Reading the surface of a PD(D/E)XK endonuclease domain, one mutant at a time

A phenylalanine on a strand stands out at this site: a flat, greasy ring in a neighborhood crowded with lysines and arginines. A binder here has to deal with both oil and positive charge. The target is a PD(D/E)XK endonuclease domain-containing protein from the Terrabacteria group, and the binder is a 93-residue minibinder. Every structure and every verdict below came out of a computer; nothing was tested at the bench, so whether any of these designs binds is unknown.

The target sequence: MAKTPRIDNALIGAAGVHFVASELSRRGLIALPTTRNTRGIDVVIVDTNGRWYANVQVKTSKKKARFWLLGKKFLEFSGRNNYYAFVRFLSDERRFEVFLERADNVLRRAQRVQEERRRKGSKTLPSWHLPKDETQLTKVRQQWEAFGTSLG

The starting binder: MEEEDIEYFKDYLVKFAELFERYGIDPDQEVDGDGFDFDGSGKMSPEAIVNAMLFVSNALEEGLDNEDDISEEQVDEILDMAEDVLDRVEELE

Backbone model:
Amino acid sequence: MAKTPRIDNALIGAAGVHFVASELSRRGLIALPTTRNTRGIDVVIVDTNGRWYANVQVKTSKKKARFWLLGKKFLEFSGRNNYYAFVRFLSDERRFEVFLERADNVLRRAQRVQEERRRKGSKTLPSWHLPKDETQLTKVRQQWEAFGTSLG
Amino acid sequence: MEEEDIEYFKDYLVKFAELFERYGIDPDQEVDGDGFDFDGSGKMSPEAIVNAMLFVSNALEEGLDNEDDISEEQVDEILDMAEDVLDRVEELE
């Protein structure tokens, strides 16, 4: 008897995007999932007064990951209005967990990790890794206020 | 990602799934995402090999989840890692 498969790969990615958009909307932001993902931007955020915006790239893992692969164009996703939402599915708890980080911070850390591991002769992939320190982990876990908004 | 690479990823995932079942390894457990190191002597504890299996299995799945966004370099690196891990498991058996 074949086991019932978990969520299909394409569907879990879509679920992650919608989850992030829902959480942002609940917090008073206009969160617009994109209909075309040719630029890697999955959600556009606008404050309710239209004074600022943010672009969010969502990376979803089907497992309780401690790292996410960055795309082949990760060097191109930089700038102060760009963010990553790293999403993982906690299968025991059957819920999503989200980690938010500025794209510029993601880029700097990924490049530093790659250089450090290359000096050791270790293999590496362009990726973002959860901080091991609990204090730093708390700073990135579901820090939705990072988008610096309040309903005017 | 090319069709041939997708089939390699799937084939490796089947192999890792069989090993996880054989050795009672929970494929959904947390993975140390710092990577792993095959340089030097190349010897790894059984615990380190299990973490490497989980790491590579997760990387294979991430590649399939993001086949339009993964580079050829990343594909080659993941395939190399998969074969390296399988070789280490076979040496333990």

The phenylalanine is Phe67, flanked by Trp68 and Leu69. In the starting model, the binder's Phe55 packed on it from helix 2, while acids handled the charge: Glu30, in a loop, paired with the target's Arg66 and Arg88, and Asp69, in another loop, paired with Lys59. Each mutant below is compared with the parent, the best design so far.

1. The first mutant carried D28L, D32W and G33Y in the long loop, plus E61G in helix 2. Predicted binding was weaker, so the starting design remained the parent. There, Asp28 paired with the target's Arg6, Glu61 paired with Lys63, and the backbone of Gly33 hydrogen-bonded to His129; Asp32 only grazed Lys132. The mutant's model was too uncertain to read new contacts from. Losing three acids beside a basic surface probably hurt.

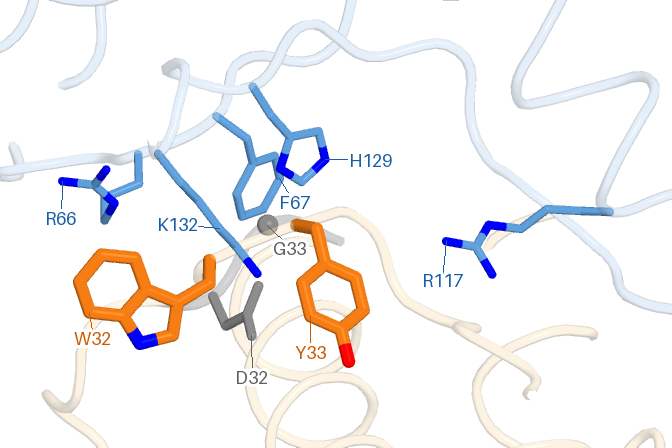
G33Y and D32W in the binder, old side chains gray and new ones orange, near the target's Arg66, Phe67, Arg117, His129 and Lys132 in blue. Each close-up shows one of several predicted models, with close polar atoms joined by dashes; some don't hold up in repeat predictions, and the text doesn't count them.

2. Next came G33Y again, with D34Y beside it in the loop, L64K in helix 2 and Q74F in helix 3. This mutant was also predicted to impair binding, and the parent stood. Gln74 had used its side chain to hydrogen-bond to the backbone of the target's Leu70, something phenylalanine cannot do. Asp34 had lightly touched Arg117 and His129, and Leu64 had brushed Asn9. No trustworthy contacts emerged for the replacements, so the four swaps can't be separated.

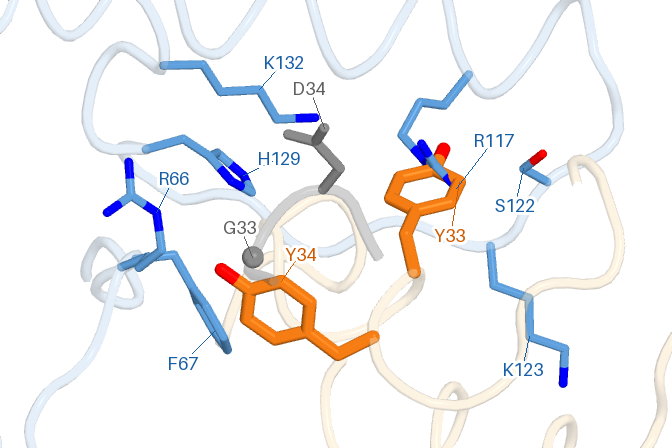
D34Y and G33Y, laid onto the earlier design's pose, with the target's Arg117, Lys123, His129 and Lys132 among the residues drawn.

3. This mutant paired E62Q in helix 2 with N66D in the loop that follows. Predicted binding was far stronger, and it became the new parent. Glu62 had hydrogen-bonded to the target's Ser61 and packed on Ser61 and Leu69. Gln62 instead hydrogen-bonded to the backbone of Phe67 and Leu69 and packed on Trp68 and Leu69. Asn66 had no steady contact, whereas Asp66 formed a salt bridge with Lys59. In the loop, Val31 gained backbone-to-backbone hydrogen bonds with Lys64 and Arg66. An added acid facing a lysine is a plausible help, but the two swaps share the credit.

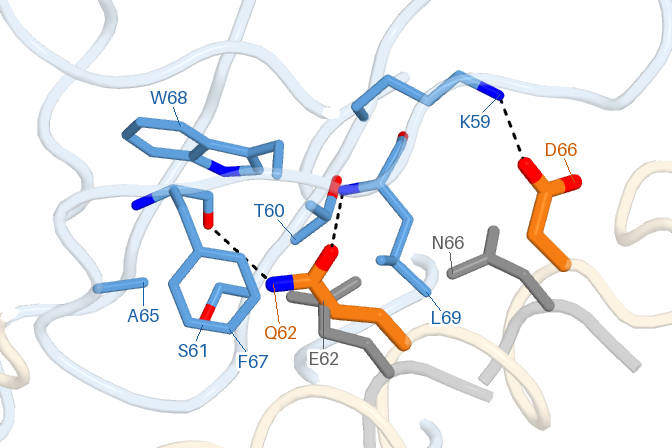
E62Q and N66D, with the target's Lys59, Ser61, Phe67, Trp68 and Leu69 among the residues drawn.

4. Here the swaps were Q62D in helix 2, D68S in the next loop and Q74V in helix 3. A large predicted loss followed, and the parent was kept. In that parent, Gln62 bonded to the strand's backbone, the backbone of Asp68 bonded to the target's Lys72, and Gln74 bonded to the backbone of Leu70 while packing on Leu125 and Pro126. The new contacts could not be read reliably. Valine has no polar group to replace Gln74's hydrogen bond, which may be part of the cost.

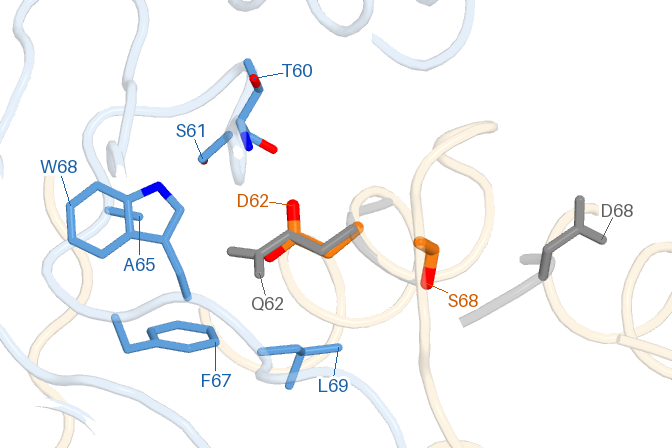
Q62D and D68S, laid onto the earlier design's pose, with the target's Ser61, Phe67, Trp68 and Leu69 among the residues drawn.

5. A59E and E61N fell in helix 2, E77Q in helix 3. Predicted binding was much weaker, leaving the parent in place. Glu59 still packed on the target's Phe67, as Ala59 had, but Asn61 kept only its packing on Lys62 and lost the salt bridge with Lys63. Gln77 held on to Leu125 and let go of Lys123. The whole binder also shifted on the surface. Neutral side chains facing lysines likely explain some of the drop.

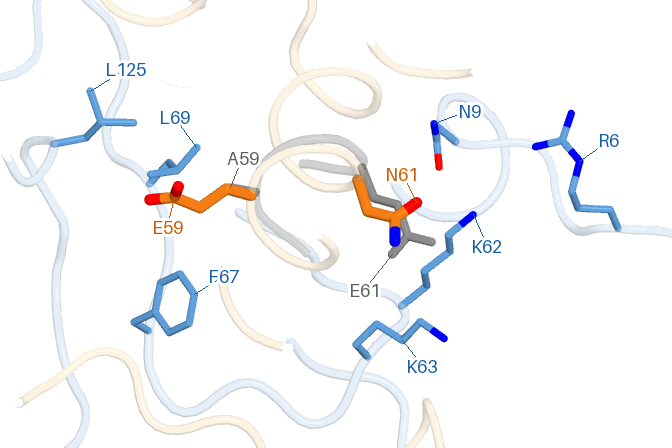
E61N and A59E, with the target's Lys62, Lys63, Phe67 and Leu69 among the residues drawn.

6. L13F in helix 1, D32L in the loop and D65E in helix 2 made up this mutant. It was predicted to impair binding, and the parent held. Phe13 merely grazed the target's Lys63, where Leu13 had touched nothing steadily. Leu32 lost a light contact with Lys132, and nearby Asp34 lost its salt bridge with that same lysine. Glu65, one carbon longer than Asp65, packed on Asn9 and Ile12. With contacts both gained and lost, the picture only partly explains the result.

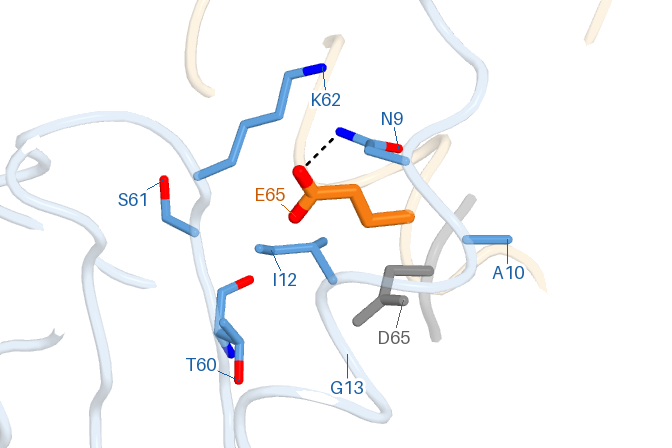
D65E, with the target's Asn9, Ala10, Ile12, Thr60 and Lys62 among the residues drawn.

7. The swaps were P27R and E30Q in the loop and F55Y in helix 2. Predicted binding fell sharply, and the parent was unchanged. Arg27 sat close to the target's Lys63, like charge against like. Gln30 still packed on Arg66 but lost the salt bridges with Arg66 and Arg88. Tyr55 kept Phe67, added packing on Leu125 and hydrogen-bonded to its backbone. The pose moved as well. Unfavorable charge changes at 27 and 30 are the likelier trouble, though the swaps were not tested apart.

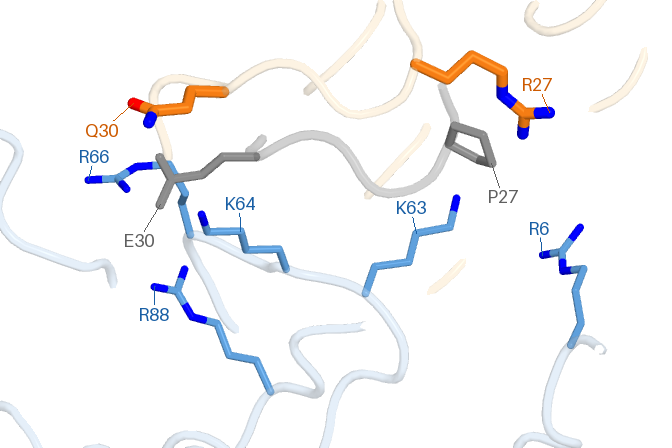
E30Q and P27R, with the target's Lys63, Lys64, Arg66 and Arg88 among the residues drawn.

8. This one combined E30A in the loop, Q62I in helix 2 and D69N in the loop before helix 3. The predicted loss was large; the parent remained. Ala30 packed on the target's Arg66 without any salt bridge. Ile62 packed on Phe67 and Leu69 but gave up the hydrogen bonds to their backbone. Asn69 lost the salt bridge with Lys59 and its backbone bond with Lys72. Again the pose shifted. Two acids fewer against basic residues is a reasonable, if partial, explanation.

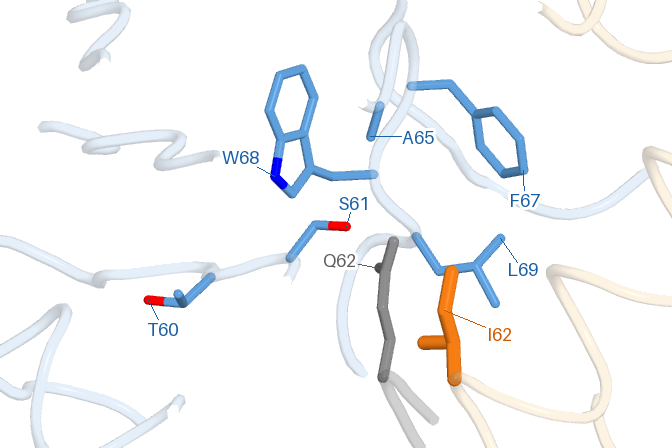
Q62I, with the target's Thr60, Ser61, Phe67, Trp68 and Leu69 among the residues drawn.

9. E30G in the loop, E61Q in helix 2 and E77D in helix 3 were tried together. Binding was predicted to be far weaker, so nothing was carried forward. Gly30 had no steady contact at all, where Glu30 had met the target's Arg66 and Arg88. Gln61 packed on Lys62 but no longer paired with Lys63. Asp77, shorter than glutamate, only skimmed Lys123, Thr124 and Leu125. Glycine has no side chain with which to answer two arginines, a probable contributor.

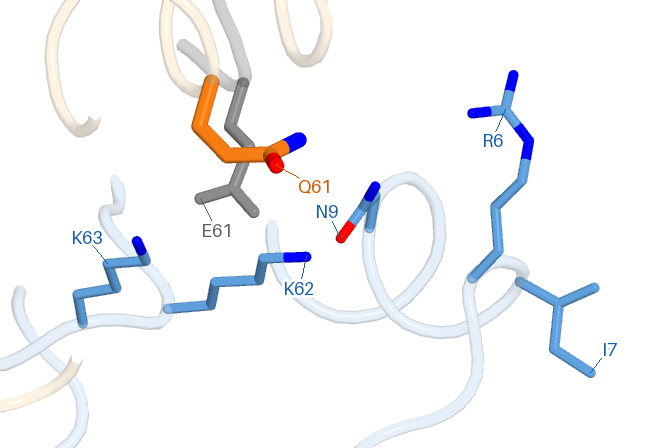
E61Q, with the target's Arg6, Asn9, Lys62 and Lys63 among the residues drawn.

10. Four loop swaps came next: E30D, D32E, D37N and D68R. Predicted binding was reduced, and the parent stayed. Asp30 retained the negative charge yet made no salt bridge, packing only on the target's Arg66. Glu32 lost its faint touch on Lys132, while the binder's new Asn37 still grazed Ser122 as Asp37 had. Arg68 packed on the target's own Asn37, and the backbone bond to Lys72 was gone. Aspartate's shorter side chain may reach the arginines less well.

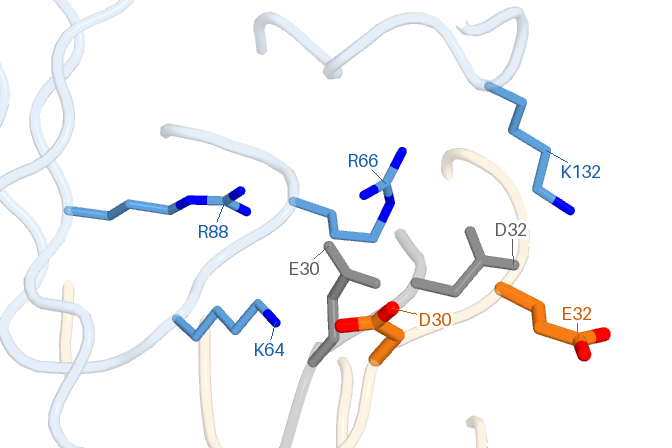
E30D and D32E, with the target's Lys64, Arg66, Arg88 and Lys132.

11. L13Y in helix 1, Q29F in the loop, F55M in helix 2 and Q74R in helix 3 formed this mutant. It was predicted to impair binding severely, and the parent survived. Phe55 had packed on the target's Phe67, and Gln74 had rested on Leu125 and Pro126 while bonding to the backbone of Leu70. Leu13 and Gln29 had contributed little. The new arrangement was too uncertain to interpret, but a charged arginine seems a poor match for Leu125 and Pro126.

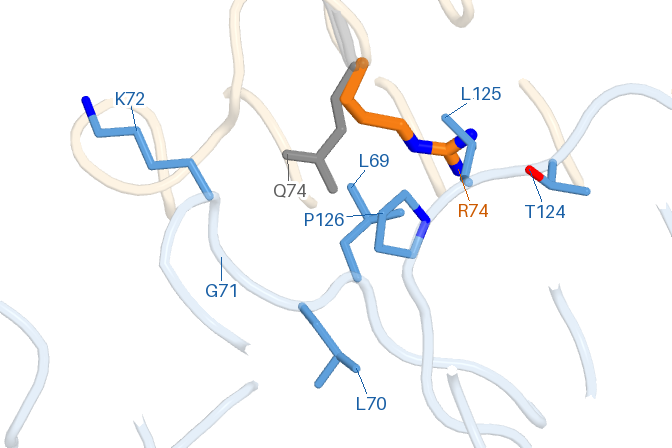
Q74R, laid onto the earlier design's pose, with the target's Leu69, Leu70, Leu125 and Pro126 among the residues drawn.

12. Only two swaps here: E30R in the loop and D80S in helix 3. The outcome was a large predicted loss, with no change of parent. Arg30 packed on the target's Arg66, but with like charges close together in place of a salt bridge. Ser80 kept a hydrogen bond to Lys123 where Asp80 had formed a salt bridge. Reversing the charge at position 30 is the more drastic change and probably the costlier one.

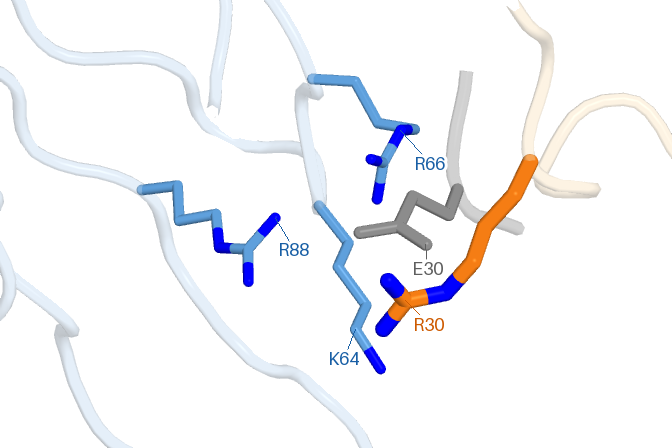
E30R, with the target's Lys64, Arg66 and Arg88.

13. D37P sat in the loop, E61S and Q62K side by side in helix 2. Predicted binding was much reduced, and the parent was retained. Glu61 had paired with the target's Lys63, Gln62 had bonded to the backbone of Phe67 and Leu69, and Asp37 had barely met Ser122. No dependable contacts could be assigned to the replacements. Removing an acid and adding a lysine next to Lys62 and Lys63 would be expected to create repulsion.

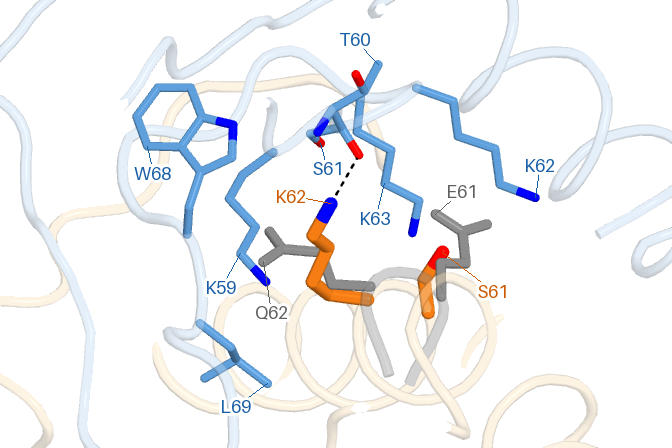
Q62K and E61S, with the target's Lys62, Lys63, Trp68 and Leu69 among the residues drawn.

14. The loop took P27Q, E30P and D32P, and helix 2 took N58K. Predicted binding dropped heavily; the parent continued. Gln27 and Pro32 had no steady contacts, and Pro30 just brushed the target's Arg66. Lys58 still packed on Phe67 but lost Asn58's hydrogen bond to Ser61 and its packing on Lys63. Proline cannot carry the negative charge that Glu30 and Asp32 had supplied, which fits the direction of the result.

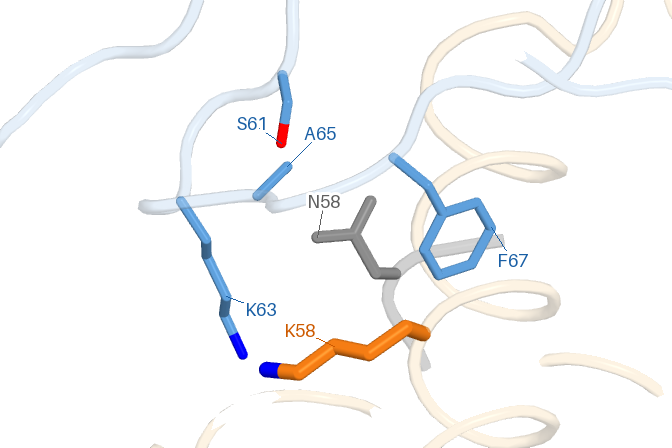
N58K, with the target's Ser61, Lys63, Ala65 and Phe67.

15. L13Y returned in helix 1, joined by Q62L in helix 2 and E77S in helix 3. Predicted binding was essentially unchanged, so the parent kept its place. Leu62 swapped hydrogen bonds to the strand for packing on the target's Ser61, Phe67 and Leu69. Ser77 traded its packing on Lys123 and Leu125 for a hydrogen bond to the backbone of Thr124. Tyr13 just touched Lys63. Val31's backbone bonds disappeared, while Gln74 gained one to the backbone of Pro126. Greasy contact may have offset lost polar contact.

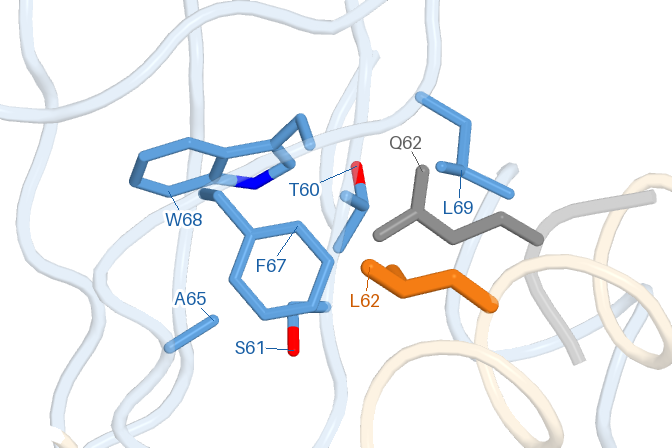
Q62L, with the target's Ser61, Phe67, Trp68 and Leu69 among the residues drawn.

16. E30D and D32R were loop swaps, E61Y lay in helix 2 and E77S in helix 3. Predicted binding was far weaker, and the parent persisted. Asp30 again packed on the target's Arg66 without a salt bridge, and Arg32 found no steady partner. Tyr61 packed on Lys63 but could not pair with it as glutamate had. Ser77 only skimmed Leu125. The net shift toward positive charge is the simplest suspect.

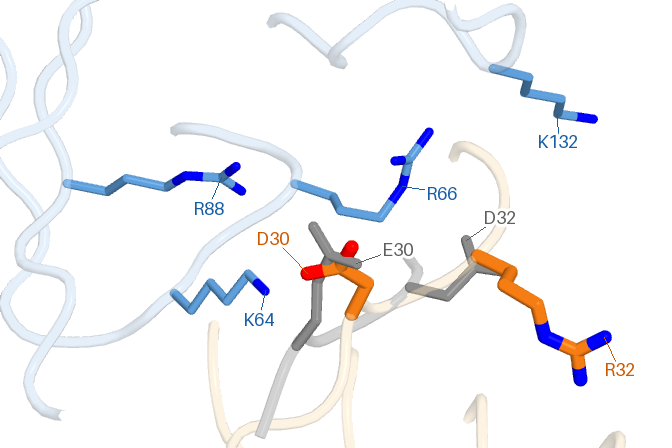
E30D and D32R, with the target's Lys64, Arg66, Arg88 and Lys132.

17. This mutant joined F36S in the loop, F55Y in helix 2, and Q74M and E77T in helix 3. Predicted binding was improved, making it the new parent. Tyr55 packed on the target's Phe67 and Leu125. Met74 gave up the hydrogen bond to Leu70's backbone and packed on Leu69, Leu125 and Pro126. Thr77 kept Leu125 but not Lys123, and Ser36 grazed Arg117 much as Phe36 had. Asp32 gained a salt bridge with Arg66, while Asp34 lost one with Lys132. Methionine's greasy side chain suits that patch, though no swap was isolated.

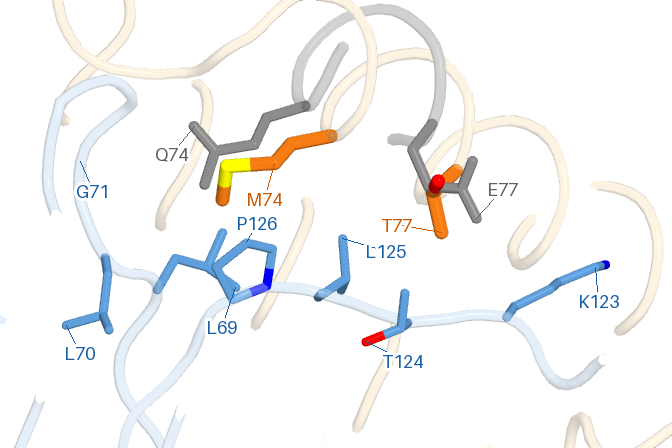
Q74M and E77T, with the target's Leu69, Lys123, Leu125 and Pro126 among the residues drawn.

18. G35E entered the loop, A59Y helix 2 and M81F helix 3. Predicted binding was stronger, and this mutant replaced the parent. Glu35 paired with the target's Arg117, packed on Arg117 and Thr124, and hydrogen-bonded to the backbone of Leu125; glycine had barely touched Arg117. Tyr59 reached Phe67, Leu69, Leu125 and Ser127, with a hydrogen bond to Ser127, where alanine had met only Phe67. Phe81 kept Met81's packing on Lys123 and Leu125. More aromatic surface and a new acid by an arginine plausibly worked together.

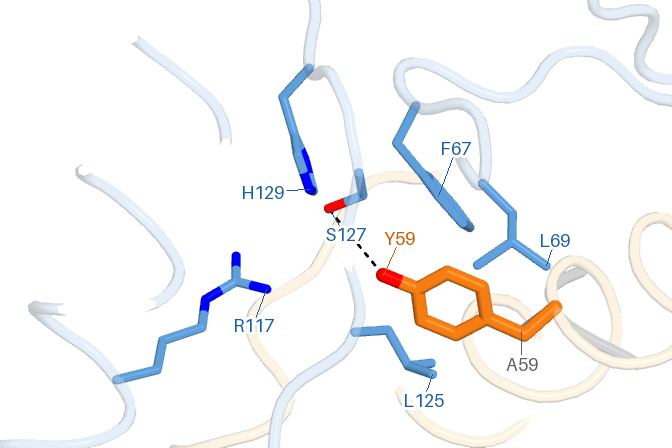
A59Y, with the target's Phe67, Leu69, Leu125, Ser127 and His129 among the residues drawn.

That last mutant was the best design overall, with predicted binding far stronger than the start's. It carries nine swaps: G35E, F36S, F55Y, A59Y, E62Q, N66D, Q74M, E77T and M81F.

The final binder: MEEEDIEYFKDYLVKFAELFERYGIDPDQEVDGDESDFDGSGKMSPEAIVNAMLYVSNYLEQGLDDEDDISEEMVDTILDFAEDVLDRVEELE

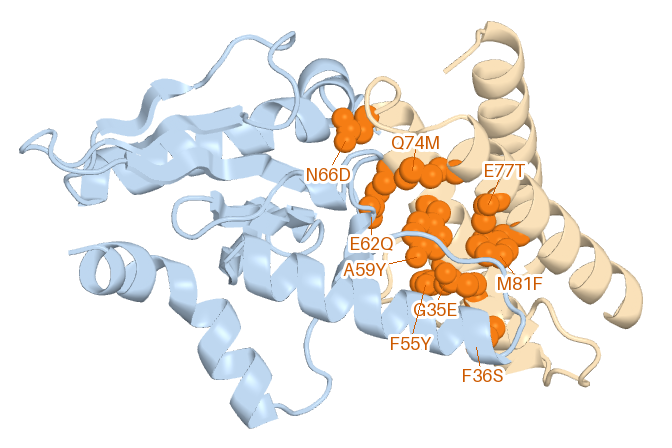
The whole final complex, target pale blue and binder pale orange, with the side chains that differ from the start shown as orange spheres.

What does this target want? The predictions favor acids around a greasy, aromatic core. Glu30 faces Arg66 and Arg88, and every replacement tried there, even aspartate, came in a weaker mutant. Glu61, opposite Lys63, shows the same pattern. Both always changed in company, so the evidence is consistent rather than clean. Asp66 and Asp69 meet Lys59, Asp80 meets Lys123, and Glu35 meets Arg117.

For the core, the predictions favor tyrosine at 55 and 59, against Phe67 and its neighbors. Tyr55 also appeared in one much weaker mutant, alongside damaging-looking charge changes. Position 62 does best with glutamine, which bonds to the strand's backbone; leucine came through in a mutant that broke even, while aspartate, lysine and isoleucine appeared only in far weaker ones. At 74, methionine is favored over phenylalanine, valine or arginine. Position 77 is more forgiving: threonine was part of an improvement, and serine appeared in both an unchanged mutant and a far weaker one.

What to avoid, on these predictions, is added positive charge facing the lysines and arginines, loss of the acids that answer them, and tyrosine in place of Gly33, which was in two weaker mutants. None of these lessons comes from a swap tested alone, so each is best treated as a starting hypothesis.